Mutations in a helical minibinder against an HPt domain

The target was an HPt domain-containing protein from Gammaproteobacteria: MNMARLNMSQIDELKDLMEEAFADLVETYISDCEEKITRLRAAIEASDAPLSAEISHSLKGSSANICAEDLSDLFKAIEDQARLDNLSQMPQPFSDVQDEYQRVKGALQNLL

The starting design was a 72-residue minibinder: SLERFLKFLSKEDRGKVLDRLFDFFSGFFDFFVDDFEEKKKNGGSEEELERFERIYDAFSDLLEAIYELRNQ

Backbone model:
């Protein structure tokens, strides 16, 4: 997707604009994202659709803010399914989240 | 720096970029402030609160610079 490649360029621009605070932003995002991904897995396994939607919504927003739009779209898909109370099909979308998150984490750490 | 980033753009493109940056950081800043206030209320660690403060200061400085460039 062209937006995904443009957003990688935006990550470099964000780094330039934030200077020293960029490392703080990346570390804060990584810590928050890993905590919430753990909570999201537990909520899905417990079939807690409202909680799954709430956590996914938060992760969608923070991922968009760090210019990780593919990851943000994956969280949006989980949020949409949770709002339809359709959690039984979540193993694949959640696996996709884990894979994309590792790519995002590696990319952010390489910019440090 | 913001000025270095903008110098290679036309006047029209500078305006578009400044508007997009303002919207991005304004939205992020509002969200971030709510999160920061929650961390202070719940007793976040000194290191964690210092990180949030540095991020807050960086966003505040960027929004001010964007505002000045849009209004010169």
């Amino acid at each position: 997707m062209n937006m995904a490649r443009l957003n990688m360029s935006q990550i470099d621009e964000l780094k330039d604009l934030m200077e020293e605070a960029f490392a703080d932003l990346v570390e804060t995002y990584i810590s928050d994202c890993e905590e919430k991904i753990t909570r999201l897995r537990a909520a899905i396994e417990a079939s807690d659709a409202p909680l799954s939607a709430e956590i996914s919504h938060s992760l969608k927003g923070s991922s968009a803010n760090i210019c990780a739009e593919d990851l943000s779209d994956l969280f949006k898909a989980i949020e949409d399914q949770a709002r339809l109370d359709n959690l039984s099909q979540m193993p694949q979308p959640f696996s996709d989240v884990q894979d994309e998150y590792q790519r995002v984490k590696g990319a952010l750490q390489n910019l440090l | 720096s913001l000025e270095r980033f903008l110098k290679f753009l036309s006047k029209e493109d500078r305006g578009k970029v400044l508007d997009r940056l303002f919207d991005f950081f304004s939205g992020f800043f509002d969200f971030f402030v709510d999160d920061f206030e929650e961390k202070k209320k719940n007793g976040g660690s000194e290191e964690e609160l210092e990180r949030f403060e540095r991020i807050y200061d960086a966003f505040s400085d960027l929004l001010e610079a964007i505002y000045e460039l849009r209004n010169q």

The site lay on the target's helices, where a hydrophobic patch of Leu14, Leu17, Met18 and Leu25 was bordered by polar residues such as Thr28 and Asn65 and by acids including Glu13, Asp16, Asp24 and Asp32. The starting binder reached it with three helices, mostly through phenylalanines, leucines and an isoleucine, along with two arginines near target Asp24. Every structure and outcome here was computed, and none was measured. Each step made one binder mutation in the working design, meaning the best design up to that point.

Step 1. R54I replaced an arginine on the binder's third helix that formed a salt bridge with target Asp24. The predicted call was worse binding. The variant could not be placed on the target with confidence, so its contacts were unknown. Isoleucine has no charge to offer an aspartate, and the missing ion pair was the likely cost.

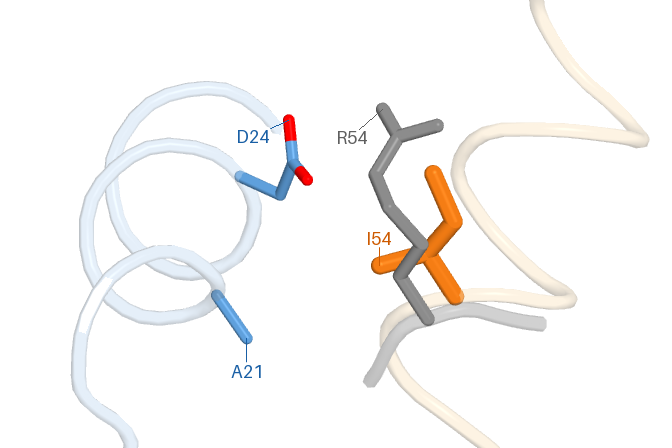
R54I beside target Ala21 and Asp24, with the old side chain gray, the new one orange and target residues blue. Each close-up shows one of several predicted models, with close polar atoms joined by dashes; the description keeps to bonds found in a majority of the models.

Step 2. D61R reversed a charge on the third helix, where the binder's Asp61 had no steady contact with the target. Predicted binding strength stayed about the same, and the mutation was not kept. Arg61 made no steady contact either. Elsewhere, binder Arg54 gained packing against target Asp24 while binder Phe24 left target Asn65, with no evident net effect.

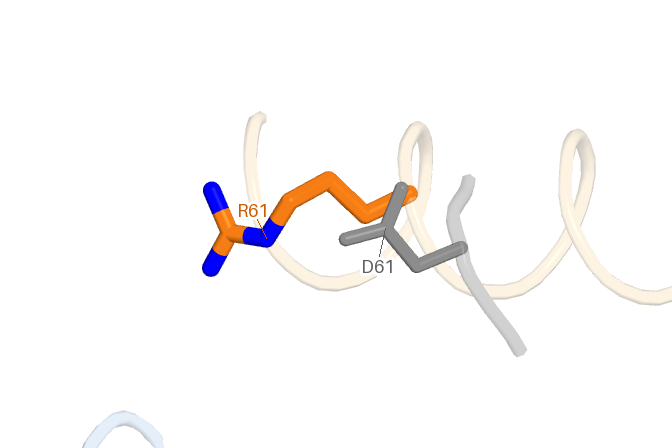
D61R, with no target residue close enough to be drawn.

Step 3. R51K changed a third-helix arginine that lay against target Asp24 and hydrogen-bonded to target Thr28. The modelled outcome was a loss of binding. No reliable pose emerged. Since lysine retains the positive charge, the position probably depended on something more, such as arginine's reach and its flat guanidinium group with several hydrogen-bond donors.

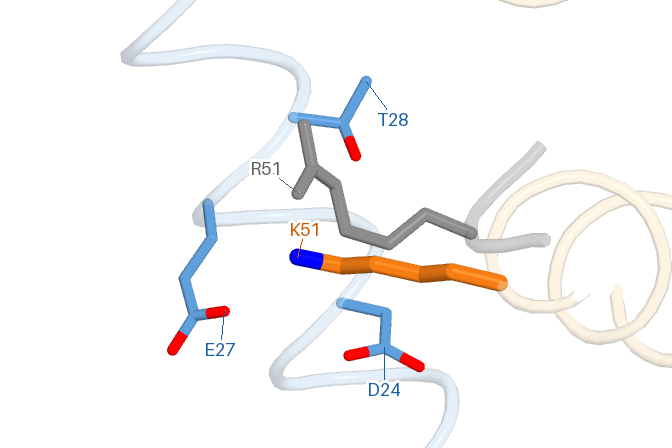
R51K near target Asp24, Glu27 and Thr28.

Step 4. F52D removed the neighboring ring, which rested on target Thr28. This binder was predicted to bind less well than the working design. Its placement was uncertain, but the chemistry suggested two penalties: aspartate offers little packing surface, and it brought a negative charge toward an already acidic helix of the target.

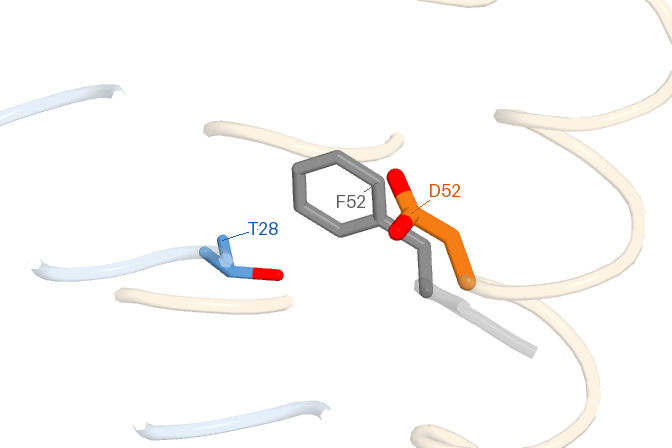
F52D laid onto the earlier design's pose, beside target Thr28.

Step 5. R51N substituted a short amide for the binder arginine that contacted target Asp24 and Thr28. The computed call was weaker binding, with no dependable pose. Asparagine can donate hydrogen bonds, but it is neutral and was probably too short to cover both residues as arginine had.

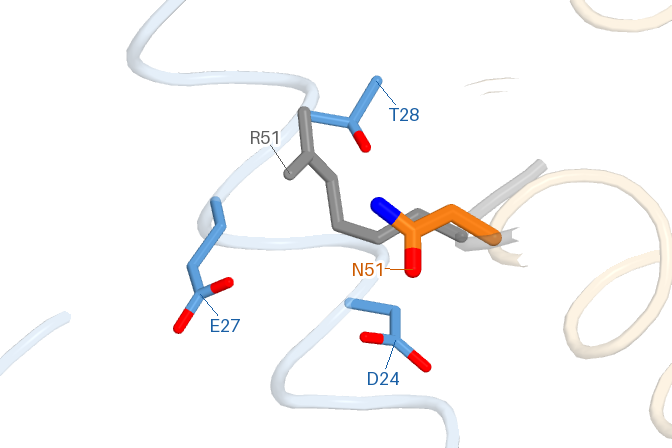
R51N laid onto the earlier design's pose, near target Asp24, Glu27 and Thr28.

Step 6. F52Y added a hydroxyl to the binder ring that sat on target Thr28. Predicted binding strength grew, and the variant became the working design. Tyr52 kept that packing, and binder Phe28 gained contact with target Leu14. Tyrosine plausibly suited this edge of the site by preserving the ring while presenting a polar tip toward the acidic surface.

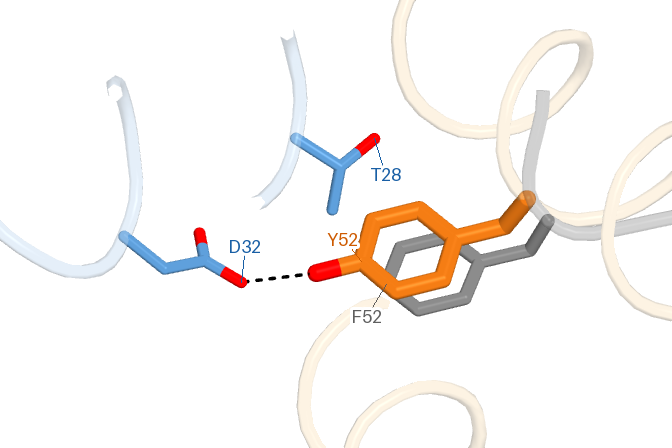
F52Y beside target Thr28 and Asp32.

Step 7. Y52W enlarged the same ring, again starting from a contact with target Thr28. The outcome for predicted binding was a loss, so Tyr52 stayed. Trp52 still lay on target Thr28, which binder Ile55 now also touched, but binder Phe28 lost target Leu14. The bulkier indole may have shifted the binder's seating, and it lacked tyrosine's hydroxyl.

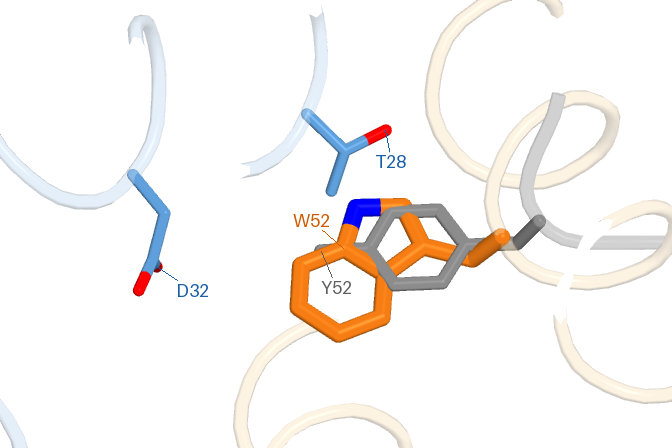
Y52W beside target Thr28 and Asp32.

Step 8. D61R was tried again, now alongside Tyr52, at a position that still had no steady target contact. This binder outperformed the working design in predicted binding, and Arg61 was carried forward. The arginine made no steady contact, so the interface did not explain the gain. A less negative binder might suit an acidic target at long range, although the same mutation had been neutral in step 2.

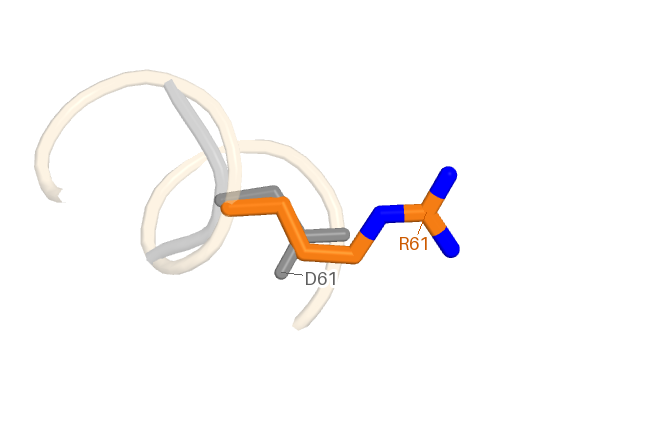
D61R in the Tyr52 design, with no target residue close enough to be drawn.

Step 9. R51D put an acid in place of the binder arginine that lay on target Asp24 and bonded to target Thr28. The predicted call was far worse binding, and no trustworthy pose was found. Beyond giving up arginine's reach, the mutation probably set a negative charge near target Asp24 and Glu27. Repulsion would account for a larger drop than either lysine or asparagine had caused.

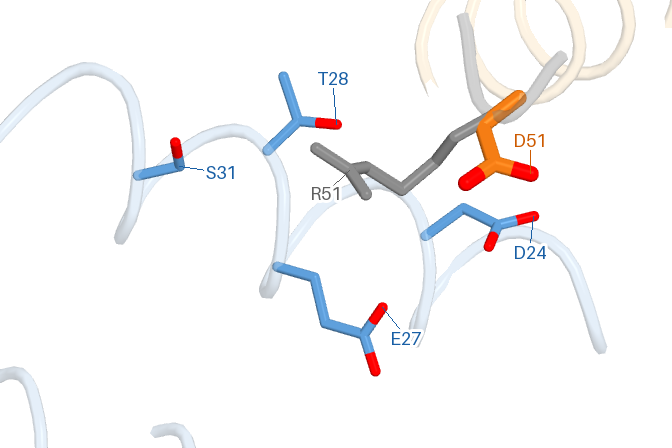
R51D laid onto the earlier design's pose, near target Asp24, Glu27, Thr28 and Ser31.

Step 10. F5E exchanged a first-helix phenylalanine, which had leaned on target Glu13, for an acid. Modelled binding strength rose, and Glu5 joined Tyr52 and Arg61 in the working design. Glu5 still touched target Glu13 but sat close to the like charges of that residue and target Asp16, which would normally be unfavorable. Binder Ser1 gained a backbone hydrogen bond to target Asp16, while binder Asp35 lost a salt bridge with target Lys36. The first helix may have settled into a better position, though the contacts of Glu5 itself did not explain the gain.

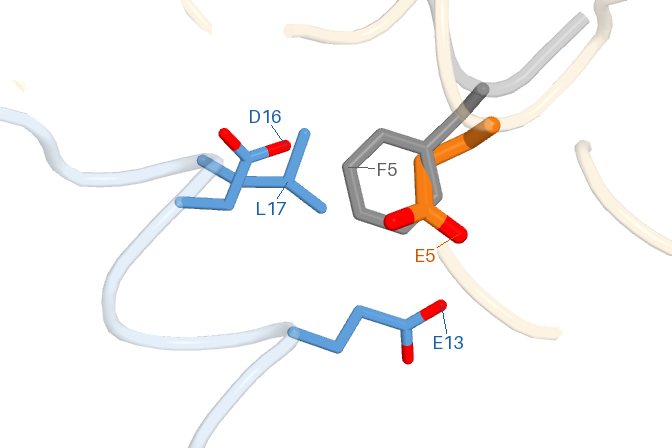
F5E near target Glu13, Asp16 and Leu17.

Step 11. F28L shrank a second-helix side chain that spanned target Leu14, Leu25 and Asn65. The computed outcome was a large loss of binding. Leu28 reached only target Asn65. Binder Phe24 picked up target Gln10 and binder Ala58 picked up target Met18, but the Ser1 hydrogen bond disappeared, as did the packing of binder Glu5 and Leu21 on target Glu13. Leucine was apparently too small to fill this part of the hydrophobic patch, and the disturbance seemed to spread along the interface.

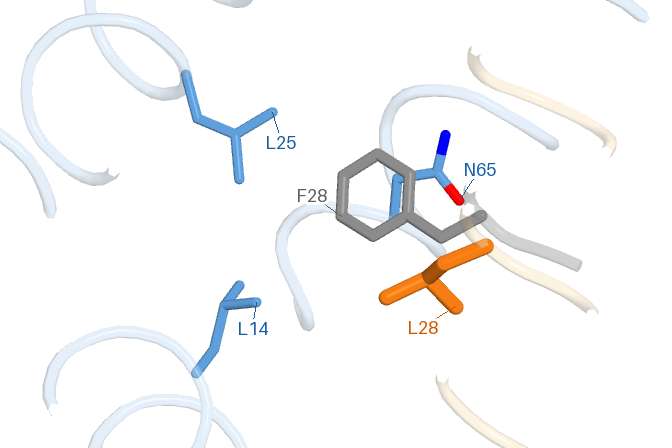
F28L among target Leu14, Leu25 and Asn65.

Step 12. R4N removed a first-helix arginine that formed a salt bridge with target Asp16 in the working design. This binder roughly matched that design in predicted binding and was not adopted. Asn4 only grazed target Asp16, while binder Lys39 gained a salt bridge with target Glu35. Either the new pair compensated, or the old one, at the rim of the interface, had contributed little.

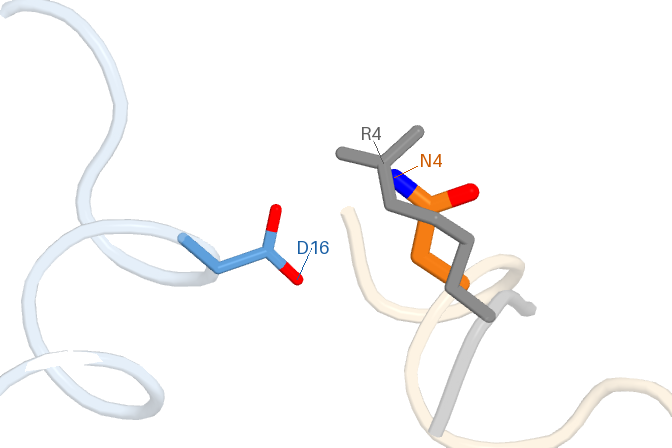
R4N beside target Asp16.

Step 13. F32Y added a hydroxyl to a second-helix phenylalanine with no steady target contact. The modelled call was much weaker binding. Tyr32 brushed target Thr28, binder Tyr52 lost a hydrogen bond it had by then formed with target Asp32, and binder Phe25 came off target Met18. New salt bridges from binder Asp35 to target Lys36 and from binder Lys39 to target Glu35 did not make up the difference. The hydroxyl may have crowded the region around Tyr52 or disturbed the binder's own packing.

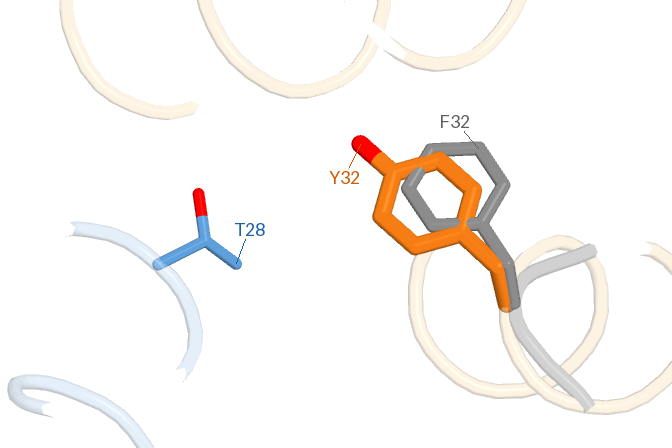
F32Y beside target Thr28.

Step 14. Y52H replaced the binder tyrosine that packed against target Thr28 and hydrogen-bonded to target Asp32. Predicted binding strength fell sharply. His52 kept the packing but not the hydrogen bond. Binder Phe25 lost target Met18, while binder Ala58 gained it and binder Arg51 touched target Glu27. Histidine was probably too short to bond to the aspartate, and its smaller, more polar ring offered less hydrophobic surface than phenylalanine, tyrosine or tryptophan.

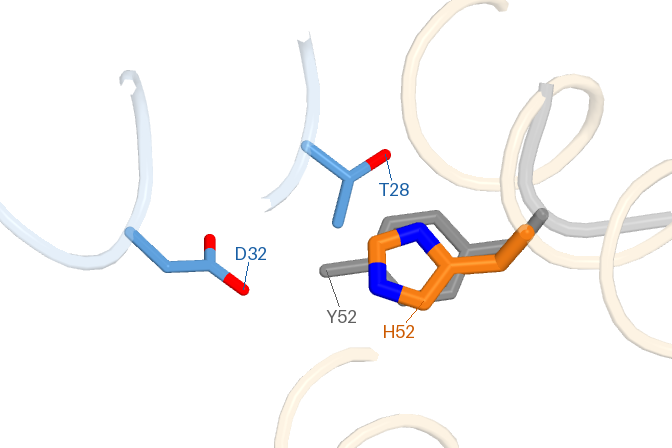
Y52H beside target Thr28 and Asp32.

Step 15. S1L changed the binder's first residue, just ahead of the first helix, whose backbone hydrogen-bonded to target Asp16. The outcome for predicted binding was a large loss. Leu1 had no steady contact, binder Glu5 moved off target Glu13, and binder Arg51 gained target Glu27. Although the lost bond had come from the backbone, a bulky hydrophobic side chain likely kept the terminus from sitting against this charged surface.

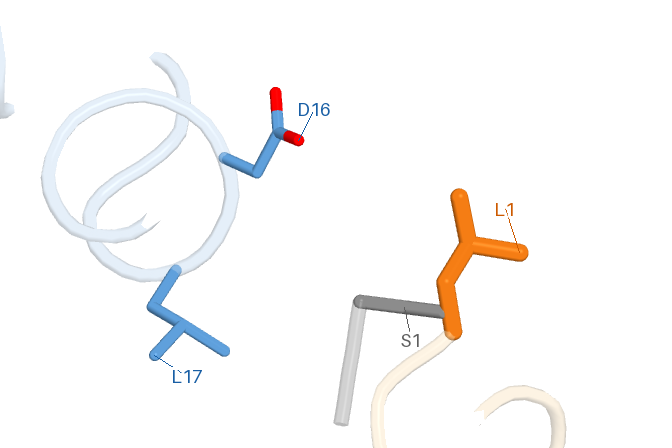
S1L near target Asp16 and Leu17.

Step 16. S1H placed a polar ring at the same terminus, where serine's backbone had bonded to target Asp16. This binder was predicted to bind less well than the working design. His1 made only glancing contact with target Asp16 and Glu19, binder Glu5 stopped packing on target Glu13, and binder Arg51 again reached target Glu27. Both larger residues had lost the backbone bond, suggesting that size mattered, while histidine's polarity may have made it less costly than leucine.

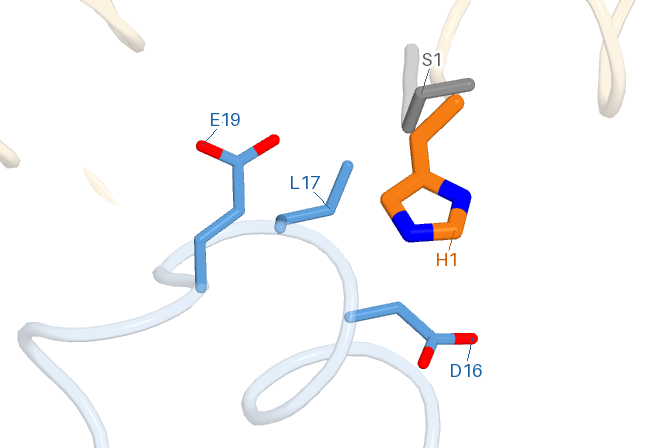
S1H near target Asp16, Leu17 and Glu19.

Step 17. R4H replaced the binder arginine paired with target Asp16. The computed call was no real difference, and Arg4 stayed. His4 made only faint contact with that aspartate, and binder Arg51 gained packing on target Glu27. Taken with R4N, this suggested that the salt bridge at position 4 was dispensable.

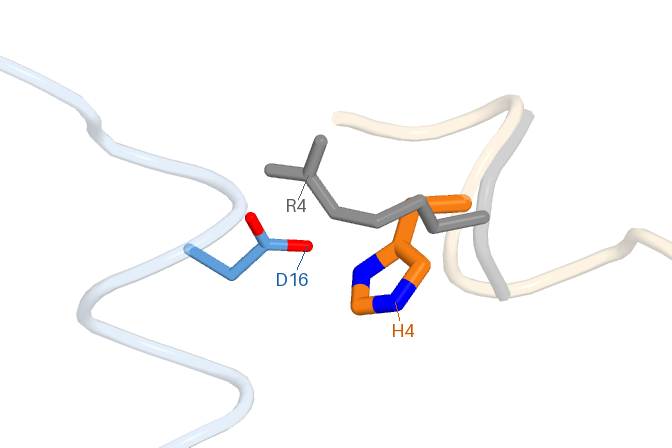
R4H beside target Asp16.

The best design overall was the one reached in step 10, carrying F5E+F52Y+D61R. It had a confidently modelled interface and was predicted to bind far better than the start.

Its sequence was: SLERELKFLSKEDRGKVLDRLFDFFSGFFDFFVDDFEEKKKNGGSEEELERYERIYDAFSRLLEAIYELRNQ

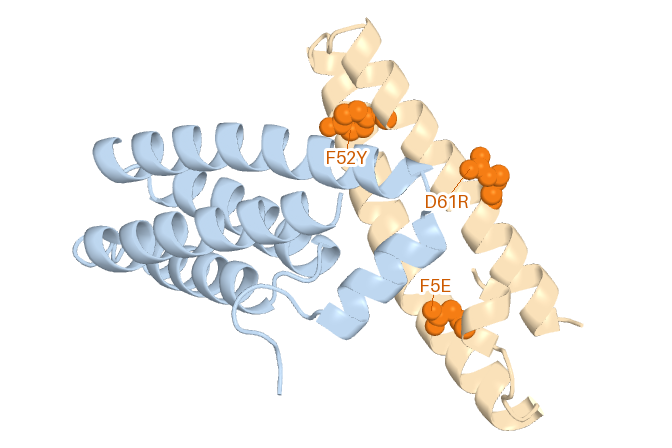
The whole final complex, with the target pale blue, the binder pale orange and the side chains that differ from the start as orange spheres.

The predictions favored a hydrophobic center with carefully fitted polar edges. At the center, binder position 28 needed a large side chain, with phenylalanine spanning target Leu14, Leu25 and Asn65 where leucine could not. Binder Leu21, Phe25, Ile55, Phe59 and Leu62 covered the rest of the patch, and binder Phe31 lay on target Gly61 and Ser62, though none of these was varied. Along the target's Asp24, Thr28 and Asp32, the models preferred arginine at binder positions 51 and 54 and tyrosine at 52, whose ring and hydroxyl could serve packing and hydrogen bonding together. Near target Asp16 they preferred a small serine at binder position 1, while position 4 tolerated other polar residues.

Glu5 and Arg61 were also favored, but their own contacts did not explain why, and Arg61 helped only once Tyr52 was present. The changes the predictions argued against were acids at binder positions 51 and 52, even the conservative lysine at 51, isoleucine at 54, histidine or tryptophan at 52, leucine at 28, added bulk at position 1, and a hydroxyl on binder Phe32, which mattered despite having no steady contact with the target.